# Minibinder designs against a polymer-forming cytoskeletal protein

The target was a polymer-forming cytoskeletal protein from Verrucomicrobiota, possibly a single domain of it. The site comprised several of its β-strands and the neighbouring loops near the N-terminus.

Target sequence: MPPEDAAGTIIGKTVTIKGEIEGNEALTIEGIVEGKVTLQNDIRVKASGVVNADVHSRSITIEGSVSGNIVAQDKVEIMPQGIMVGDIKAPRVVINDGALLKGQVEMDISEDKIKAKREGIGSSSRPGGSFLPPRPPAAPGAAA

Starting 66-residue binder: GRRRRYRIIIEREYREGGRIRTSRLRITFGDEDLDEFLRVARAIRRDQRRRRSEYPFYIYEEVEED

Backbone model:
């Protein structure tokens, strides 16, 4: 597994970006970002970092300051020195002791329809050990 | 008629599961003038050199006319 600092872009302390950032690599923010950030990867806002933006990412770790709306596909973590102002939507939100949060948090997990398929051909009957089975009678004698 | 929009594209090679892969990050600036853009681009390029990576990265500067 590559280290985070070896696999991503750094926005250093002297940089201010007013605009849009998009991509599929990790992003470490030590400077100032305003506008919009859309990543298919993780964001780390370092202690010196300031983000005034709407953020859509896989995960985000906040050691500095973020103001805006965050939508994360996996996790939002606010470190003890972190400051978050705005709304968060993510399946998991970790607020460490000392962190400051002002805003709303929704922990709605994306609904993935469960597609359990059984093939009568070859009699490979695999019971649907799927994510949120409604009240099915478990098709299998799954009692092992 | 607005001014041109400047863009920085950073491409990076990395190894995942023994394979060489490419990742990309694109920064599209708002209403920056050319001098401000060039200063920011130079700083961003310098920031990437702080990485000690065995794989190269490439930075491209573009002008998007709108």
């Amino acid at each position: 597994m590559p280290p985070e600092d070896a696999a991503g872009t750094i926005i250093g302390k002297t940089v201010t970006i007013k605009g849009e950032i998009e991509g599929n690599e990790a992003l470490t923010i030590e400077g100032i970002v305003e506008g919009k950030v859309t990543l298919q990867n993780d964001i780390r806002v370092k202690a010196s970092g300031v983000v005034n933006a709407d953020v859509h990412s896989r995960s985000i770790t906040i050691e500095g300051s973020v103001s805006g709306n965050i939508v994360a596909q996996d996790k939002v973590e606010i470190m003890p020195q972190g400051i978050m102002v705005g709304d968060i939507k993510a399946p998991r939100v970790v607020i460490n002791d000392g962190a400051l949060l002002k805003g709303q948090v929704e922990m709605d997990i994306s609904e993935d329809k469960i597609k359990a398929k059984r093939e009568g051909i070859g009699s490979s009957s695999r019971p649907g050990g799927s994510f949120l089975p409604p009240r099915p009678p478990a098709a299998p004698g799954a009692a092992a | 008629g607005r001014r041109r929009r400047y863009r920085i594209i950073i491409e990076r090679e990395y190894r995942e599961g023994g394979r060489i892969r490419t990742s990309r990050l694109r920064i599209t600036f708002g209403d920056e003038d050319l001098d401000e853009f060039l200063r920011v681009a130079r700083a961003i390029r310098r920031d990437q050199r702080r990485r000690r990576s065995e794989y190269p990265f490439y930075i491209y500067e573009e002008v998007e006319e709108d």

All structures and outcomes here were computed, and none was tested by experiment. The binder's second strand paired with target residues 18 to 24, while its helix lay against target residues 9 to 15. Below, mutated residues belong to the binder and their contact partners to the target. Each design was built on the best design so far and compared with it.

## The paired strand and the helix end

The first design changed Arg24 to Glu, Gln48 to Ala and Arg50 to Lys. Arg24 had bonded to Asn24 through its backbone, Gln48 had touched Thr9 and hydrogen-bonded to the Ile10 backbone, and Arg50 had formed a salt bridge with Glu30. This form was predicted to grip the target far less tightly. Glu24 kept the backbone bonds, but Ala48 and Lys50 made no steady contact, suggesting that the cost lay in the helix.

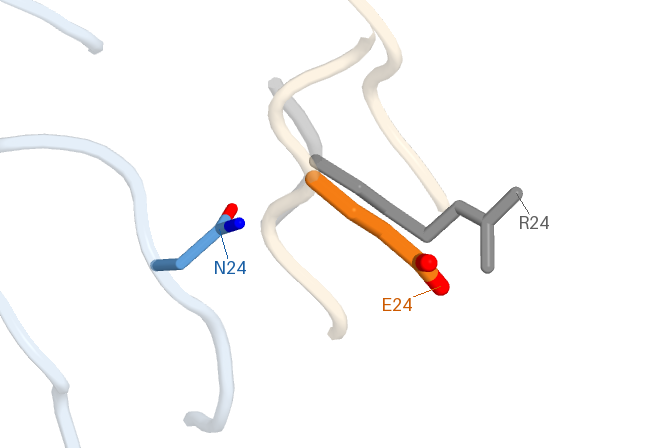
Arg24 to Glu beside target Asn24, with the old side chain gray, the new one orange and target residues blue. Only one of the repeated predictions is pictured each time, with dashes for its possible hydrogen bonds; the text follows the consensus of the predictions, so the two can differ.

Next came Arg26 to Gln, replacing a residue that met Glu22 through packing, backbone bonding and a salt bridge. The predicted binding outlook was neutral. Gln26 retained only the backbone pairing, so the salt bridge appeared dispensable.

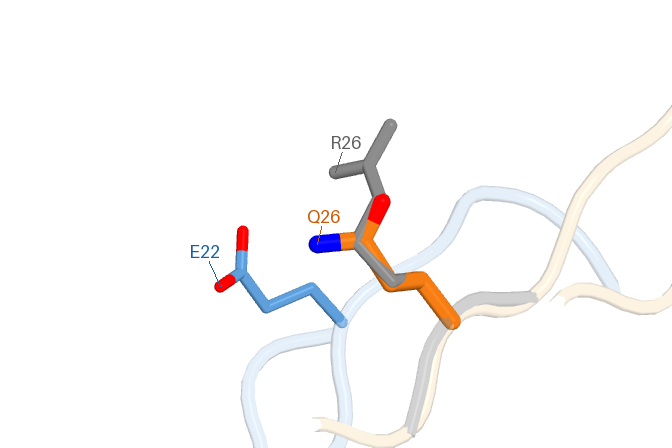
Arg26 to Gln beside target Glu22.

Another design combined Arg12 to Leu, Asp47 to Glu and Arg51 to Glu. Arg12 had paired with Glu25, both arginines had bonded to the Gly8 backbone, and Asp47 had bonded to the Gly12 backbone. Predicted binding afterwards was greatly reduced. All those polar links vanished, although Glu47 still touched Gly12 and Glu51 touched Ile10. Removing positive charge near an acidic surface may have added to the loss.

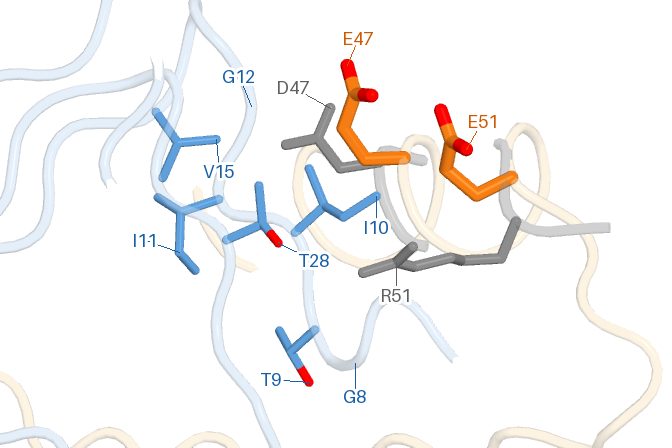
Arg51 to Glu and Asp47 to Glu, with target residues including Gly8, Ile10 and Gly12.

## Side chains along the second strand

Leu25 to Arg replaced a side chain nestled among Thr9, Ile21, Glu25 and Leu27. The arginine form was expected to hold the target much more weakly. It could not be placed reliably, probably because this largely nonpolar pocket could not accommodate a long, charged group.

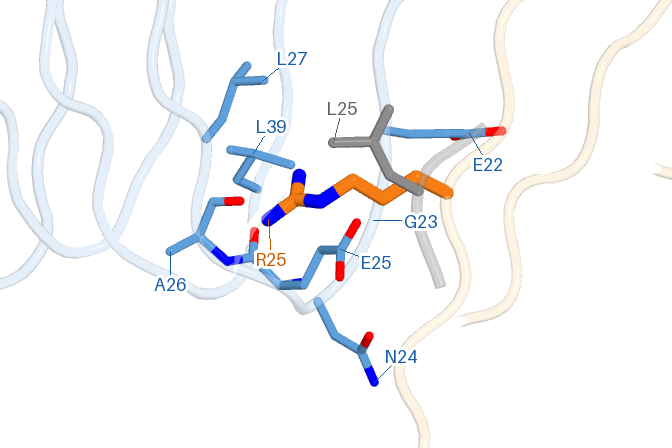
Leu25 to Arg, overlaid on the earlier pose near target Glu25, Leu27 and Leu39.

Ile27, which rested against Ile17 and Ile21, was then changed to Arg. The computed outlook was strongly negative. Again no dependable binding pose emerged; burying a charge between two isoleucines was the likely problem.

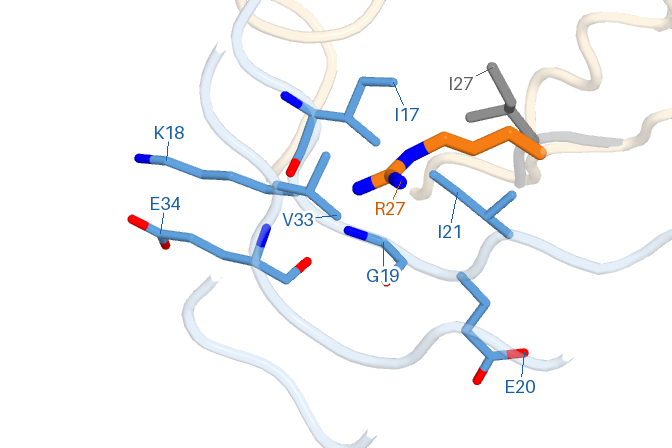
Ile27 to Arg, overlaid on the earlier pose near target Ile17 and Ile21.

Gly30 to Tyr altered the loop just past the strand, where glycine had offered only backbone bonding to Lys18. Modelled binding improved. Tyr30 kept that pairing, lay across Lys18, Gly19, Glu20 and Gly35, and hydrogen-bonded to Glu20. The target's glycines probably left a flat space suited to a ring. This became the best design so far, and Tyr30 was carried forward.

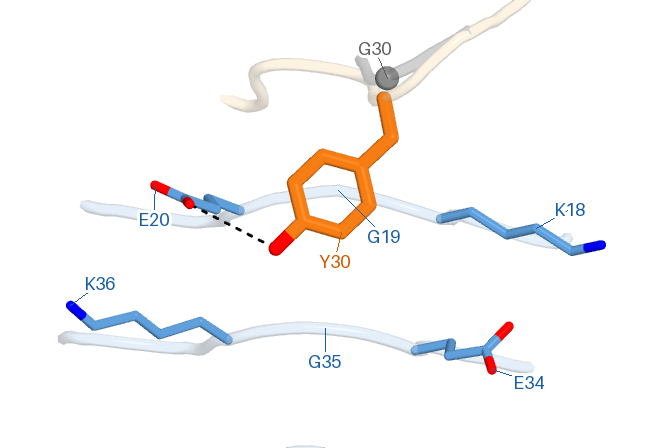
Gly30 to Tyr near target Lys18, Gly19, Glu20 and Gly35, with the old binder overlaid on the new pose.

The following design changed Arg3 to Glu, Phe29 to Tyr and Arg50 to Thr. Arg3 had no steady partner, Phe29 touched Ile17, and Arg50 contacted Ile10 and Glu30. This form was predicted to grip less tightly. Glu3 stayed free and Tyr29 still met Ile17, but Thr50 only grazed Ile10. Either the lost Glu30 salt bridge or a hydroxyl near nonpolar surface could have been responsible.

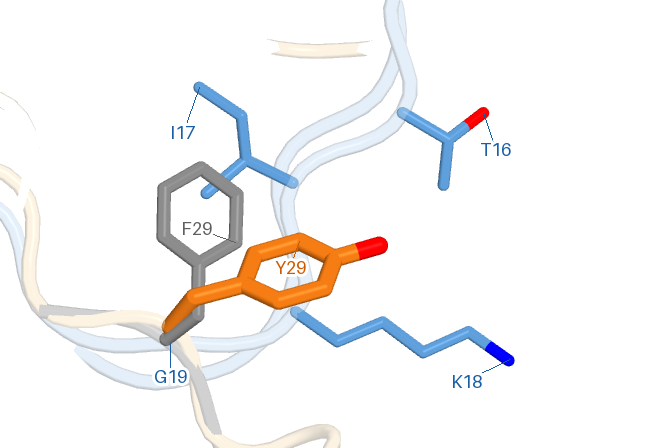
Phe29 to Tyr near target Thr16, Ile17, Lys18 and Gly19.

## The target's N-terminus and the helix face

Tyr14 to Trp enlarged a ring that lay against Met1, Pro2 and Pro3. The modelled outlook was neutral. Trp14 kept both prolines and exchanged Met1 for Ala6, suggesting that either aromatic suited this loop. The binder kept Tyr14.

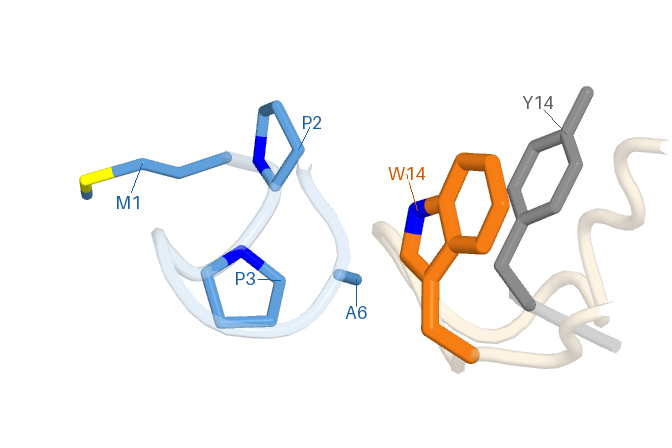
Tyr14 to Trp beside target Met1, Pro2, Pro3 and Ala6.

Ala43 to Glu, Ile44 to Leu and Pro56 to Ala were tried together. Ala43 had brushed Thr14 and Val15, Ile44 had touched Ile11 and Val15, and Pro56 had no steady partner. Predicted binding was essentially unchanged. Glu43 gained a hydrogen bond to Thr14 while Leu44 retained only Ile11, so small gains and losses may have cancelled.

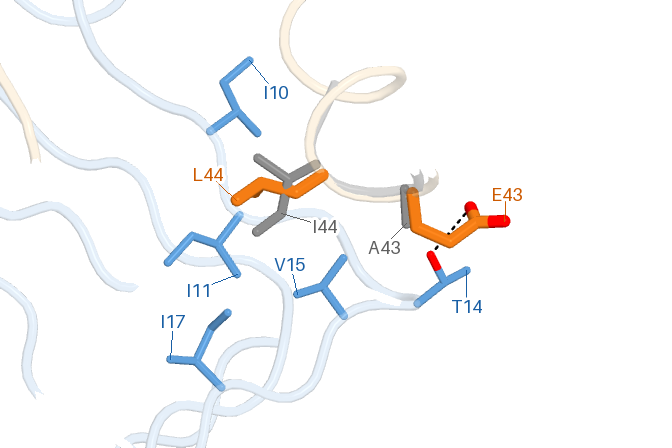
Ile44 to Leu and Ala43 to Glu near target Ile11, Thr14 and Val15.

Ile44 to Leu returned alongside Arg24 to Glu, at the backbone link to Asn24, and Glu54 to Val, at a position without steady contacts. This form was expected to grip about as tightly. Leu44 reached both Ile11 and Val15, Val54 stayed free, and Glu24 preserved the backbone bonds. That tolerance pointed further toward the helix mutations as the cause of the first design's decline.

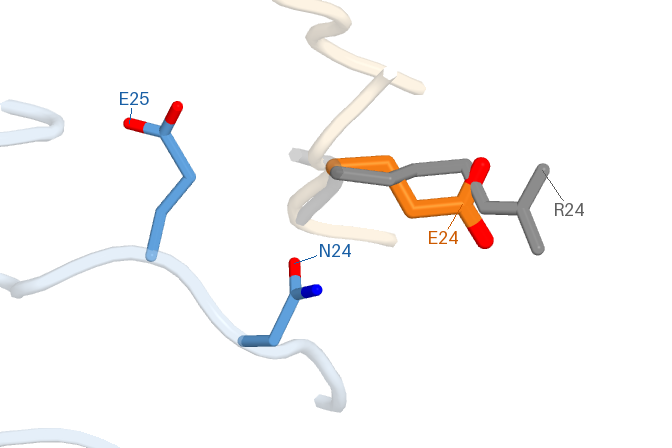
Arg24 to Glu near target Asn24 and Glu25.

## Both strands and the helix

Ile27 to Val shortened the side chain facing Ile17 and Ile21. The predicted outlook was neutral. Valine reached both partners, so nonpolar character seemed to matter more than exact size.

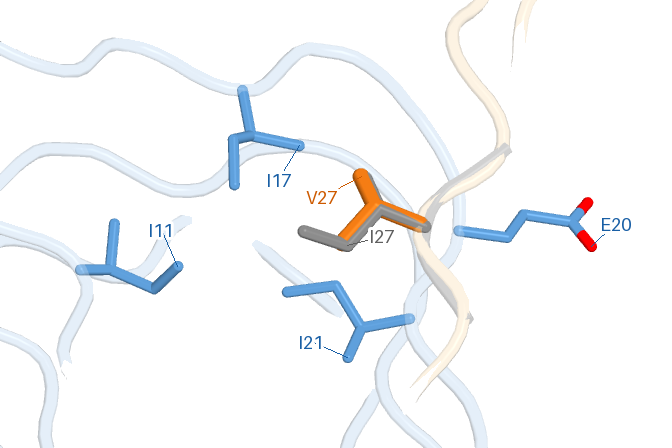
Ile27 to Val near target Ile11, Ile17 and Ile21.

Arg5 to Ser changed a first-strand residue with no lasting target contact. Computed binding stayed about the same. Serine also found no partner, consistent with a position outside the interface.

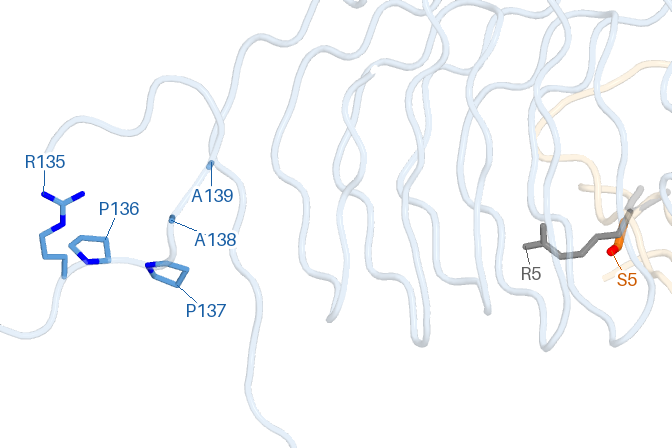
Arg5 to Ser, with target residues Arg135 to Ala139.

The next design combined Leu25 to Ile, Ile27 to Arg and Arg50 to Lys. Leu25 had touched Thr9, Ile21 and Leu27; Ile27 had touched Ile17 and Ile21; and Arg50 had met Ile10 and Glu30. This form was predicted to grip far more weakly. No reliable pose was found. Arg27 had done the same alone, so little could be learned about the other mutations.

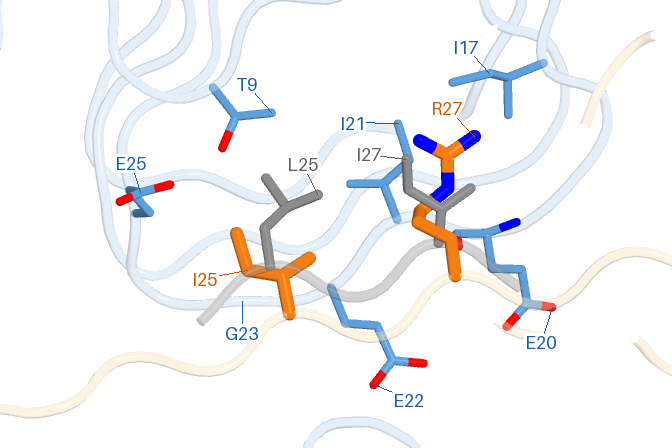
Leu25 to Ile and Ile27 to Arg, overlaid on the earlier pose near target Thr9, Ile17 and Ile21.

Gln48 to Phe replaced an amide that touched Ile10 and bonded to its backbone. The computed outlook was negative. Phe48 leaned against Thr9 but could not supply that hydrogen bond, and binder Asp47 also lost its bond to Gly12. This spot apparently favored a polar group over bulk.

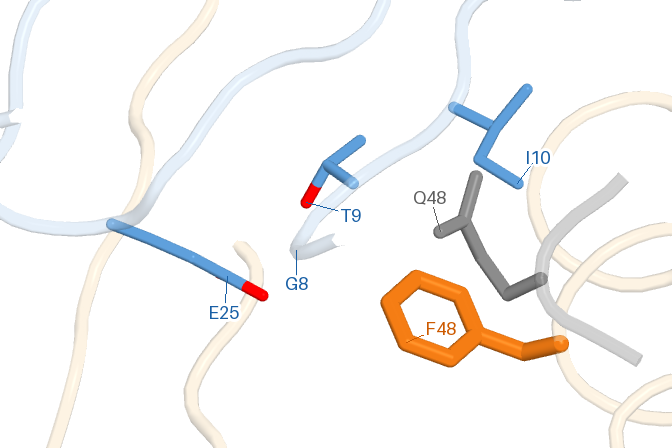
Gln48 to Phe near target Gly8, Thr9, Ile10 and Glu25.

Phe37 to Met, Val40 to Ala and Glu54 to Val came together. Val40 had grazed Val15 and Thr16; the others had no steady partners. Predicted binding improved. Met37 remained free, Ala40 brushed Val15, Val54 brushed Glu4, and binder Asp47 settled against Gly12. These small shifts did not explain the gain or single out a mutation. All three were carried forward in the new best design so far.

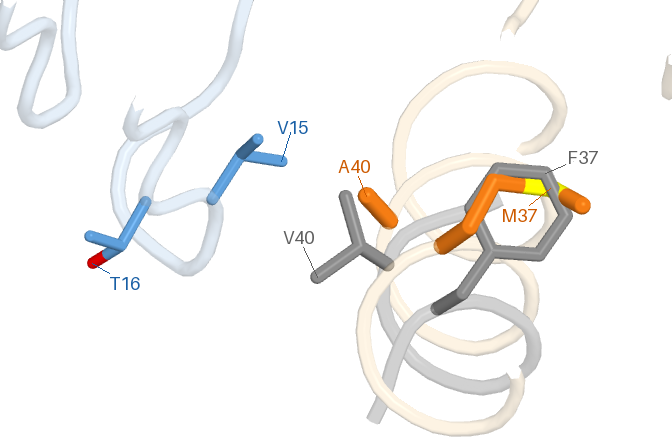
Val40 to Ala and Phe37 to Met near target Val15 and Thr16.

Arg12 to Met, Phe29 to Gln and Ala43 to Arg were then combined. Arg12 had touched Pro2 and formed salt bridges with Asp5 and Glu25, Phe29 had rested against Ile17, and Ala43 had grazed Thr14 and Val15. This form was expected to hold the target far less tightly. Met12 met Gly8 and Thr9, and Arg43 lay against Thr14 and Val15, but Gln29 left Ile17 and binder Tyr30 lost part of its footing. The new packing apparently could not replace the salt bridges and aromatic contact.

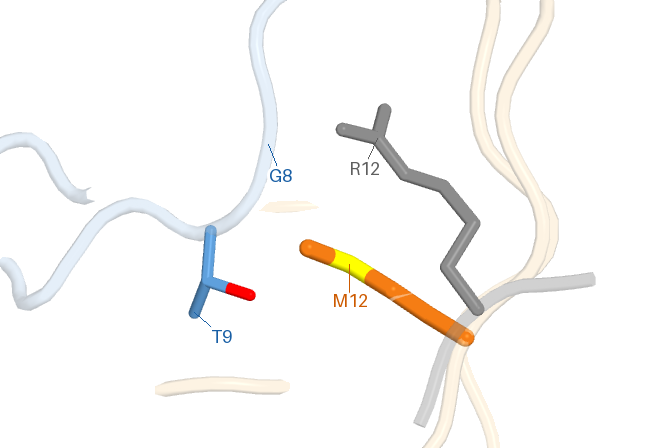
Arg12 to Met near target Gly8 and Thr9, with the old binder overlaid on the new pose.

## The whole interface

The best design overall carried Gly30 to Tyr, Phe37 to Met, Val40 to Ala and Glu54 to Val. It was predicted to bind better than the start, with a confidently modelled interface.

Final sequence: GRRRRYRIIIEREYREGGRIRTSRLRITFYDEDLDEMLRAARAIRRDQRRRRSVYPFYIYEEVEED

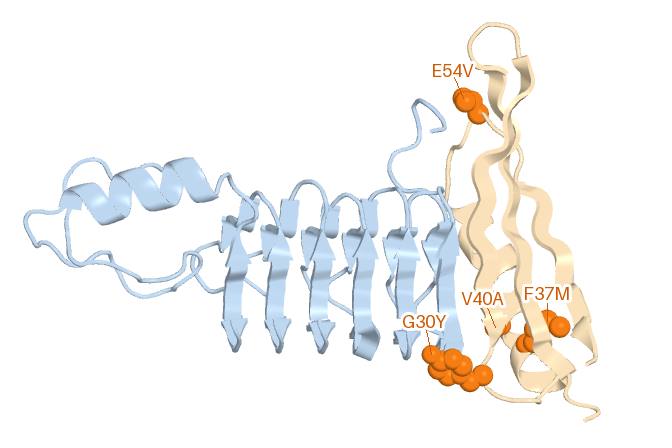
The final complex, with the target pale blue, the binder pale orange and side chains that differ from the start as orange spheres.

The predictions favored a binder strand paired with target Lys18 to Asn24, presenting nonpolar side chains at binder positions 25, 27 and 29 to the surface around target Ile17 and Ile21. Binder positions 24 and 26 seemed to contribute mainly backbone bonds. Tyrosine at 30 covered the patch around target Gly19 and Gly35, while an aromatic at 14 and an aliphatic residue at 44 supplied further packing.

Around that core, the models favored binder Asp47 and Gln48 bonding to the target's backbone, and Arg12, Arg50 and Arg51 facing its acidic residues, although only Gln48 among these was tested alone. The changes to avoid, on these predictions, were arginine at 25 or 27, phenylalanine at 48, and combinations that stripped away those polar links.